The binder covers two kinds of surface on T cell receptor alpha variable 39, from Boreoeutheria. One is a leucine-rich helical stretch at the start of the chain. The other, reached by way of a loop, is a strand face set with aromatic side chains. The binder is a 94-residue minibinder that lays two long helices across both.

Target sequence: MKKLLAMILWLQLDRLSGELKVEQNPLFLSMQEGKNYTIYCNYSTTSDRLYWYRQDPGKSLESLFVLLSNGAVKQEGRLMASLDTKARLSTLHITAAVHDLSATYFCAVD

Starting binder sequence: HHMEELLREMEEIIAALNRIEAALTAKLDRDVDRYLRQLDDLERNAGGNRRALRHIRKVRRRLRRQRGRGHRRIARTLGTMRFDVMVVFALEAQ

Backbone model:
Amino acid sequence: MKKLLAMILWLQLDRLSGELKVEQNPLFLSMQEGKNYTIYCNYSTTSDRLYWYRQDPGKSLESLFVLLSNGAVKQEGRLMASLDTKARLSTLHITAAVHDLSATYFCAVD
Amino acid sequence: HHMEELLREMEEIIAALNRIEAALTAKLDRDVDRYLRQLDDLERNAGGNRRALRHIRKVRRRLRRQRGRGHRRIARTLGTMRFDVMVVFALEAQ
């Protein structure tokens, strides 16, 4: 009886822990040169317009990408963003990072 | 008699669950507060960009709702767990 109780309590705590995760947005990335990074943006509302923003420390928040349709891909140098409106997910890839890409990244939909 | 020992064991488990509830609540609050502070910094540096400010407000509201839902889920789950513990020990006490 007590071993079964302990198992049930453990399963309930494990399930609860998964339900309590907070999305990492905004996210500051401190980049190592030459490494690749991937940032995910999950959103809950139906939207065709997803915005990526970037802020260098102590500087203005600037628009980075606007993704306008399912399957959209945009690239600026080492940064590439994609949008999957069916999964409600956008991905920002940083390839072969340099230190000047270390910044806060923020995503939102309209 | 074994009744007193069962009560002591039950009380120890309940106390552990109370500590777990407090720890989960504190962690949720720290995580949300960290992101809210980051959003405050973004807002200060938005440079009057009205769209960015709208987006920041929307994400802030979502974080506050996640915190509220998280508190309710913690309370409900730990409440159910404490009840189940009490039922199991009552059955063992006969």
């Amino acid at each position: 009886m007590k071993k079964l109780l302990a198992m049930i309590l453990w399963l309930q705590l494990d399930r609860l822990s998964g339900e309590l995760k907070v999305e990492q947005n905004p996210l500051f990335l401190s980049m190592q040169e030459g490494k690749n990074y991937t940032i995910y943006c999950n959103y809950s509302t139906t939207s065709d317009r997803l915005y990526w923003y970037r802020q260098d420390p102590g500087k203005s928040l600037e628009s980075l990408f606007v993704l306008l349709s399912n399957g959209a891909v945009k690239q600026e140098g080492r940064l590439m963003a994609s949008l999957d409106t069916k999964a409600r997910l956008s991905t920002l890839h940083i390839t072969a990072a340099v230190h000047d890409l270390s910044a806060t990244y923020f995503c939102a939909v309209d | 008699h074994h009744m007193e020992e069962l009560l002591r064991e039950m009380e120890e488990i309940i106390a552990a669950l109370n500590r777990i509830e407090a720890a989960l609540t504190a962690k949720l609050d720290r995580d949300v507060d960290r992101y809210l502070r980051q959003l405050d910094d973004l807002e200060r540096n938005a440079g009057g960009n009205r769209r960015a400010l709208r987006h920041i407000r929307k994400v802030r509201r979502r974080l506050r709702r996640q915190r509220g839902r998280g508190h309710r889920r913690i309370a409900r789950t730990l409440g159910t767990m404490r009840f189940d513990v009490m039922v199991v020990f009552a059955l063992e006490a006969q």

All structures and outcomes here are predictions from a structural model, plausible but not verified by experiment. Each step is compared with the baseline, the best design up to that point.

What happens with I74->G, at a position in the binder's second helix that packs against target L16 and L20? The edit is predicted to be strongly deleterious, and the model can no longer place the binder with confidence. Glycine removes the hydrophobic side chain and also favors a helix poorly, so both the contact and its scaffold probably suffer.

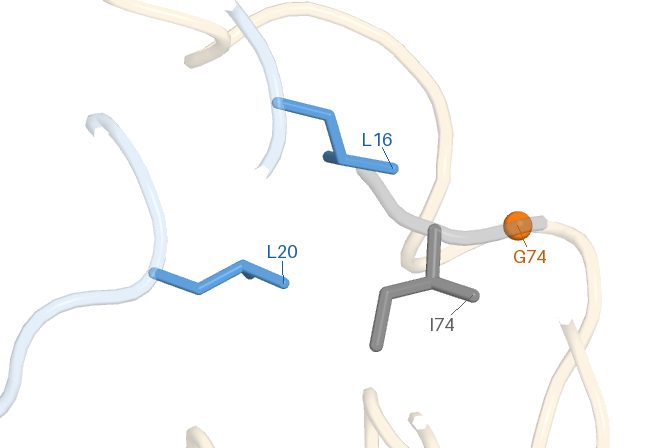
I74->G laid onto the baseline's pose near target L16 and L20, with the old side chain in gray, the new residue in orange and the target in blue. Dashes in these pictures mark polar contacts in a single prediction; the text follows the consensus of the predictions, so the two can differ.

How does the binder take V59->F/V85->A, given that its V59 rests on target F106 and its V85 on target L5 and L9? The pair is predicted to be neutral. F59 reaches target N25 as well as F106, while A85 only grazes L5, and binder H55 loses its packing on F106. Gains and losses may cancel, or neither edit may matter much.

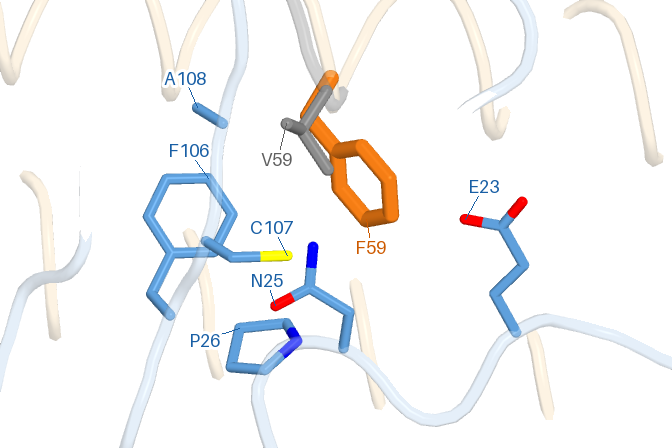
V59->F, with target N25, F106 and their neighbors.

Does V59->F alone, replacing that same valine against target F106, fare differently? The prediction is again neutral. The ring touches target N25 and F106, but binder H55 once more comes off F106, suggesting that extra bulk trades one contact for another. The comparison also implies that shrinking binder V85 costs little.

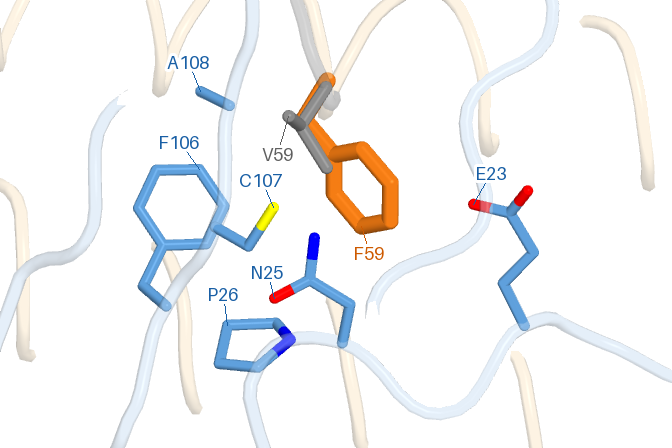
V59->F on its own, near target N25, P26 and F106.

Binder L78 only brushes target L16, so what comes of L78->M? This step is predicted to be neutral. Methionine lies lightly against target L13 and L16, and it seems to be one flexible hydrophobic side chain doing the job of another.

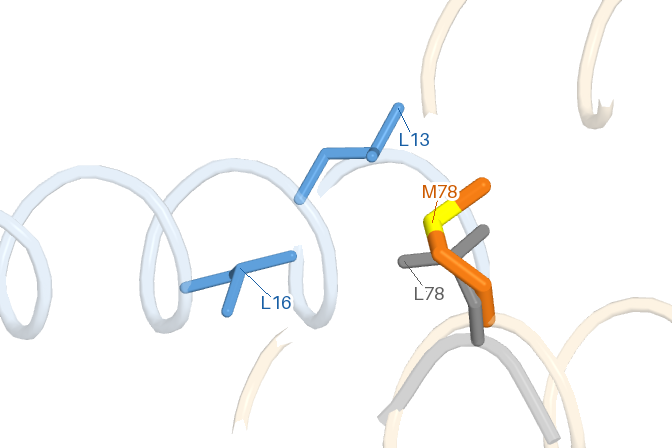
L78->M beside target L13 and L16.

What about V85->L, which enlarges the binder side chain lying on target L5 and L9? A neutral result is predicted. Despite its size, leucine makes only a glancing contact with L5. With alanine also tolerated, this position appears to contribute little.

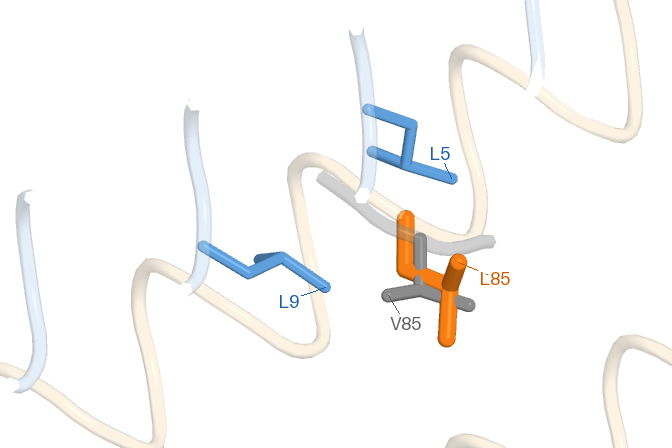
V85->L beside target L5 and L9.

In the first helix, binder L42 sits among target P26, Q55, L61 and F106; how does L42->F go? It too is predicted to be neutral. Phenylalanine keeps those partners and adds target T104. The site evidently has room for a ring, but leucine may already bury most of the useful surface.

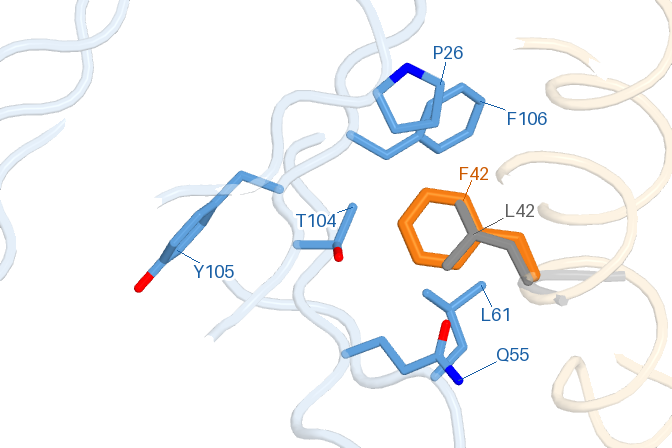
L42->F among target P26, Q55, L61, T104 and F106.

What follows from I13->L/T77->E, where binder I13 has no consistent partner and binder T77 packs on target L16? The pair is predicted to be beneficial, and it becomes the baseline. The binder's new L13 packs on target L9, while E77 keeps the L16 contact and forms a salt bridge with target R15. Packing shifts nearby, with binder V85 leaving target L5 and L9 and binder I74 leaving target L16. A better fit along the target helix is a likely reason, but the gain cannot be assigned to either edit alone.

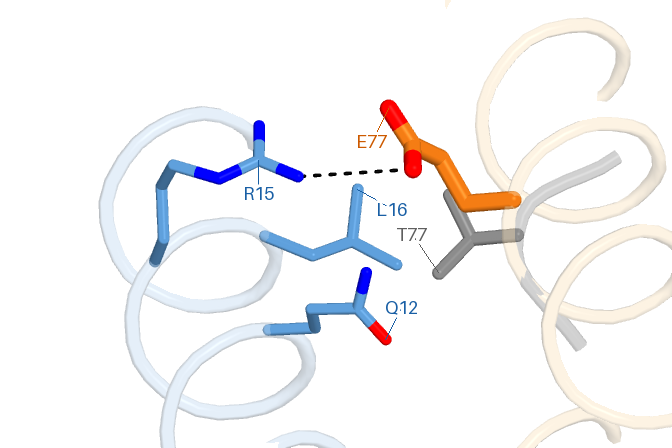
T77->E near target Q12, R15 and L16.

In this baseline, binder R62 hydrogen-bonds to the backbone of target N42; what does reversing its charge with R62->E do? The reversal is predicted to be neutral. Glutamate finds a hydrogen bond to target S44 instead, so this polar spot seems to accept either charge.

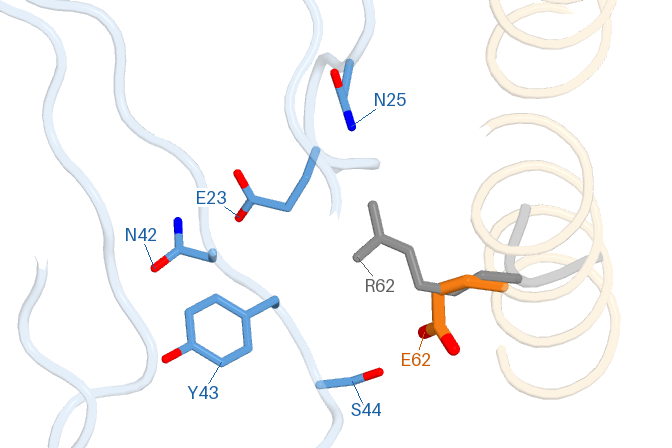
R62->E near target E23, N42 and S44.

How does V59->Q turn out, putting a polar side chain where binder valine packs on target F106? The model predicts it to be beneficial, and it is carried forward. Glutamine still lies against F106, and its amide hydrogen-bonds to the backbone of target N25, although binder K58 loses its bond to the backbone of target D110. Phenylalanine reached N25 without benefit, so the likely advantage is a slim side chain that both packs and satisfies a backbone polar group.

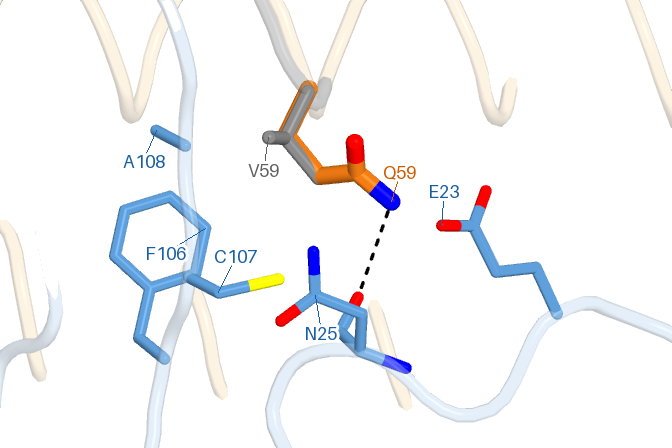
V59->Q near target N25 and F106.

Binder D41 just grazes target Q55, and binder R51 packs on and hydrogen-bonds to target Y51, so what is the effect of D41->P/R51->K? Together they are predicted to be neutral. Lysine preserves both kinds of contact with Y51, and a backbone hydrogen bond appears between P41 and target Q55, while binder R54 loses its salt bridge to target D110. Proline usually strains a helix, and the contacts do not explain why it is tolerated here.

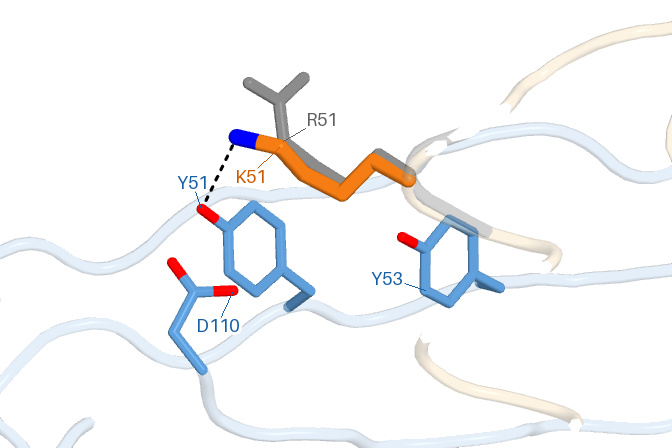
R51->K near target Y51, Y53 and D110.

What happens when Y35->N replaces the binder ring that lies on target V22 and Q24? The edit is predicted to be beneficial and joins the baseline. Asparagine hydrogen-bonds to the backbone of target E23 and N25, while a salt bridge between binder R62 and target E23 is lost. A loop leaves backbone groups free to pair, and a short amide probably suits them better than a bulky ring does.

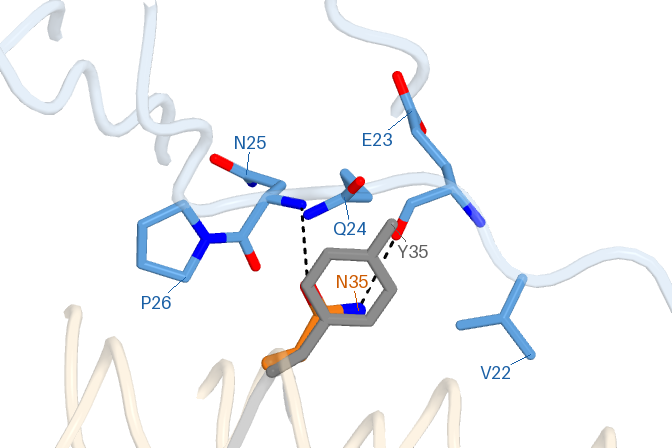
Y35->N along the target loop from V22 to P26.

Where does L39->Y/R54->Q lead, when binder L39 packs on target P26 and F106 and binder R54 forms a salt bridge with target D110? The predicted effect is neutral. Tyrosine keeps the packing and hydrogen-bonds to the backbone of target N25, but binder N35 and Q59 both lose their bonds to that residue. Q54 has no lasting partner. The tyrosine may simply take over a backbone site that was already satisfied.

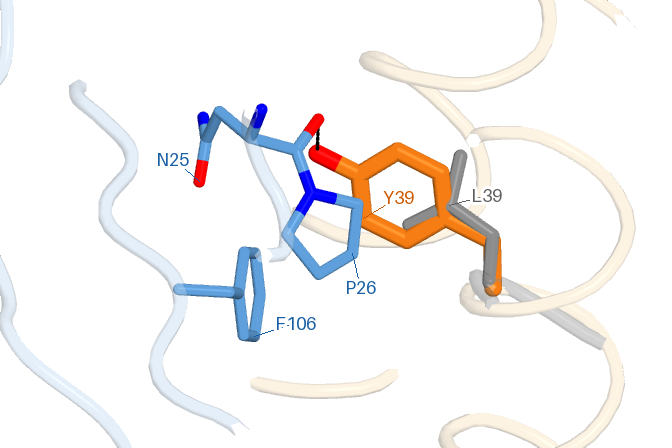
L39->Y near target N25, P26 and F106.

Binder L78 now packs on target L13; how does L78->D play out? It is predicted to be severely deleterious, with no reliable placement of the binder on the target. Since methionine was tolerated, the likely problem is a short, charged side chain in a hydrophobic setting, where it would shed water without finding a partner. Aspartate's low helix propensity may add to the cost.

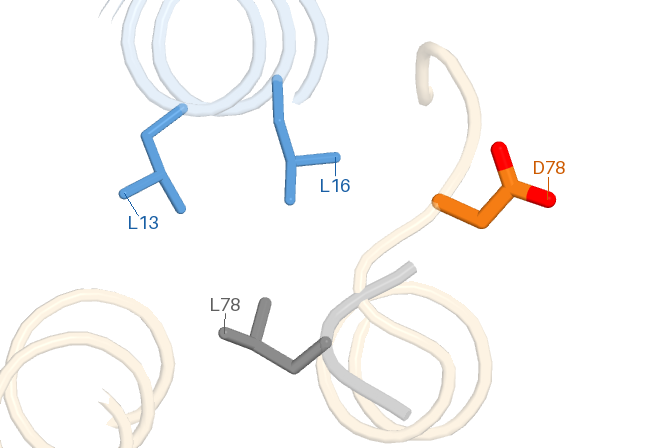
L78->D laid onto the baseline's pose beside target L13 and L16.

What of K58->V/E92->I, with binder K58 hydrogen-bonded to the backbone of target D110 and binder E92 resting on target K2? This combination is predicted to be neutral. V58 makes no stable contact, I92 packs on target M1 and K2, and binder E77 loses its salt bridge to target R15. Both edited positions lie at the ends of the interface, where solvent exposure may soften such changes.

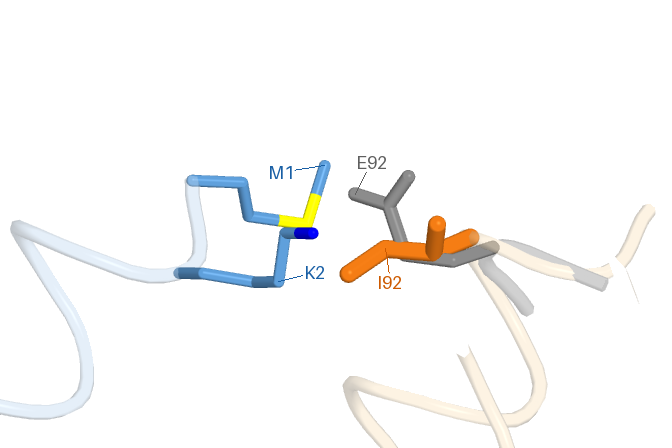
E92->I beside target M1 and K2.

Binder I20 packs on target L13 and binder E92 on target K2, so how does I20->K/E92->Q compare? The step is predicted to be neutral. Binder K20 still packs on target L13, Q92 only skims target M1 and K2, and binder A16 picks up target W10. Unlike aspartate, lysine has a long hydrocarbon stem, which can probably cover a leucine while its charge stays in water.

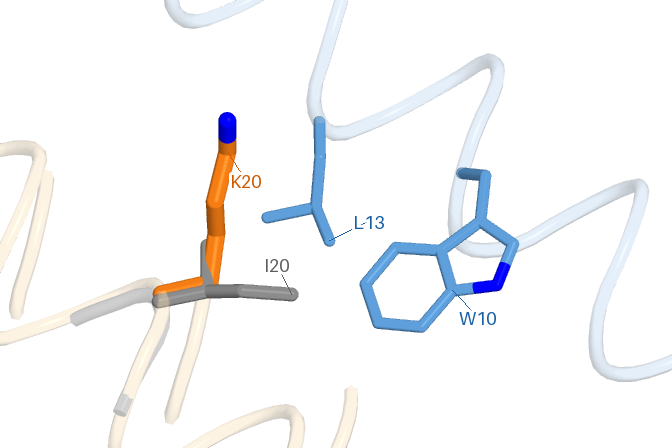
I20->K near target W10 and L13.

In the loop between the binder's helices, A46 makes slight contact with target L61; what does A46->P bring? Neutral is the prediction. Proline touches L61 just as lightly, and binder N45 exchanges its packing on target Q55 for a backbone hydrogen bond. The loop appears to accommodate proline without gaining from its stiffness.

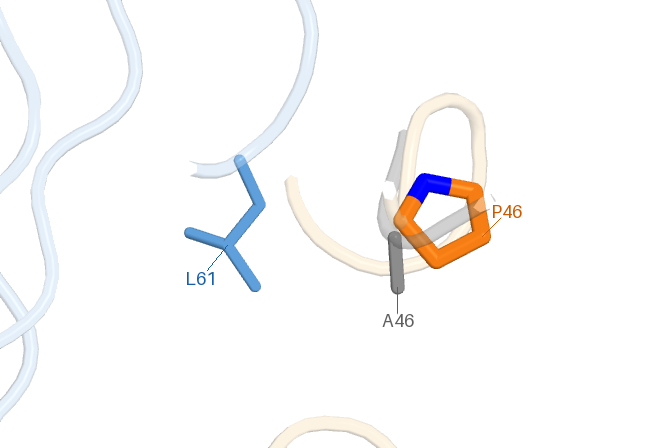
A46->P beside target L61.

Binder E77 packs on target L16 and pairs with target R15, so what happens when E77->Q removes its charge? The edit is predicted to be neutral. Glutamine keeps the L16 packing and gives up the salt bridge, which suggests that the bridge is dispensable. The earlier gain from I13->L/T77->E may therefore come from the leucine, from a longer and more helix-friendly side chain at binder position 77, or from both.

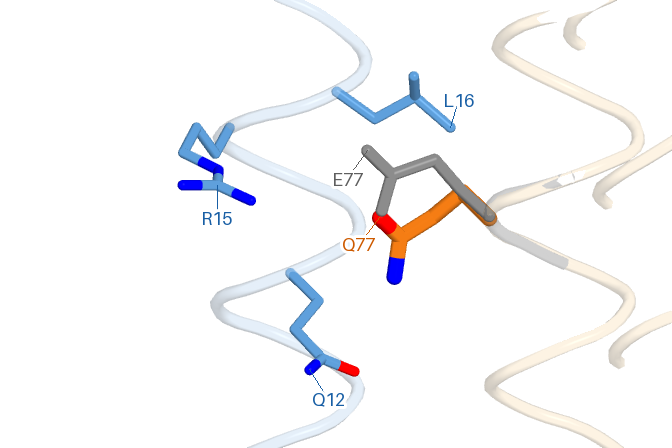
E77->Q near target Q12, R15 and L16.

The best design overall carries I13->L/Y35->N/V59->Q/T77->E. It is predicted to be a large improvement on the start, and its interface is modelled with confidence.

Final binder sequence: HHMEELLREMEELIAALNRIEAALTAKLDRDVDRNLRQLDDLERNAGGNRRALRHIRKQRRRLRRQRGRGHRRIARELGTMRFDVMVVFALEAQ

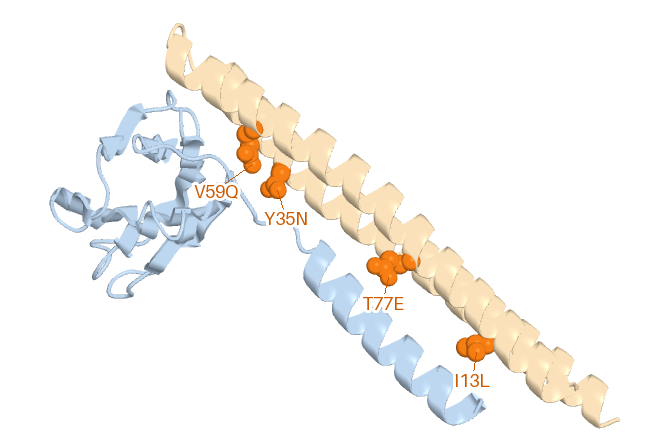
The final complex, with the target in pale blue, the binder in pale orange and the side chains that differ from the start as orange spheres.

Along the target's helix, the predictions favor hydrophobic cover for L9, L13, L16 and L20, supplied by binder I20, L24, I74, L78 and M81. Binder positions 74 and 78 are the most sensitive of those tested: keep substantial nonpolar side chains there, and avoid glycine at 74 and aspartate at 78. Leucine at binder position 13, together with glutamate or glutamine at 77, is also favored.

At the target's loop, the predictions favor amides that reach the backbone of E23 and N25, with asparagine at binder position 35 and glutamine at 59. Around target P26 and F106, binder L39, L42 and I56 provide nonpolar packing, while binder H55 lies against target Y51, Y53 and F106 and hydrogen-bonds to Y53 and D110. Larger rings at binder positions 39, 42 and 59 bring no predicted gain, and the charges at 54, 58, 62, 77 and 92 appear negotiable. What the model favors is a binder that keeps the target's leucines and aromatic face covered and gives its exposed loop backbone well-placed hydrogen-bond partners.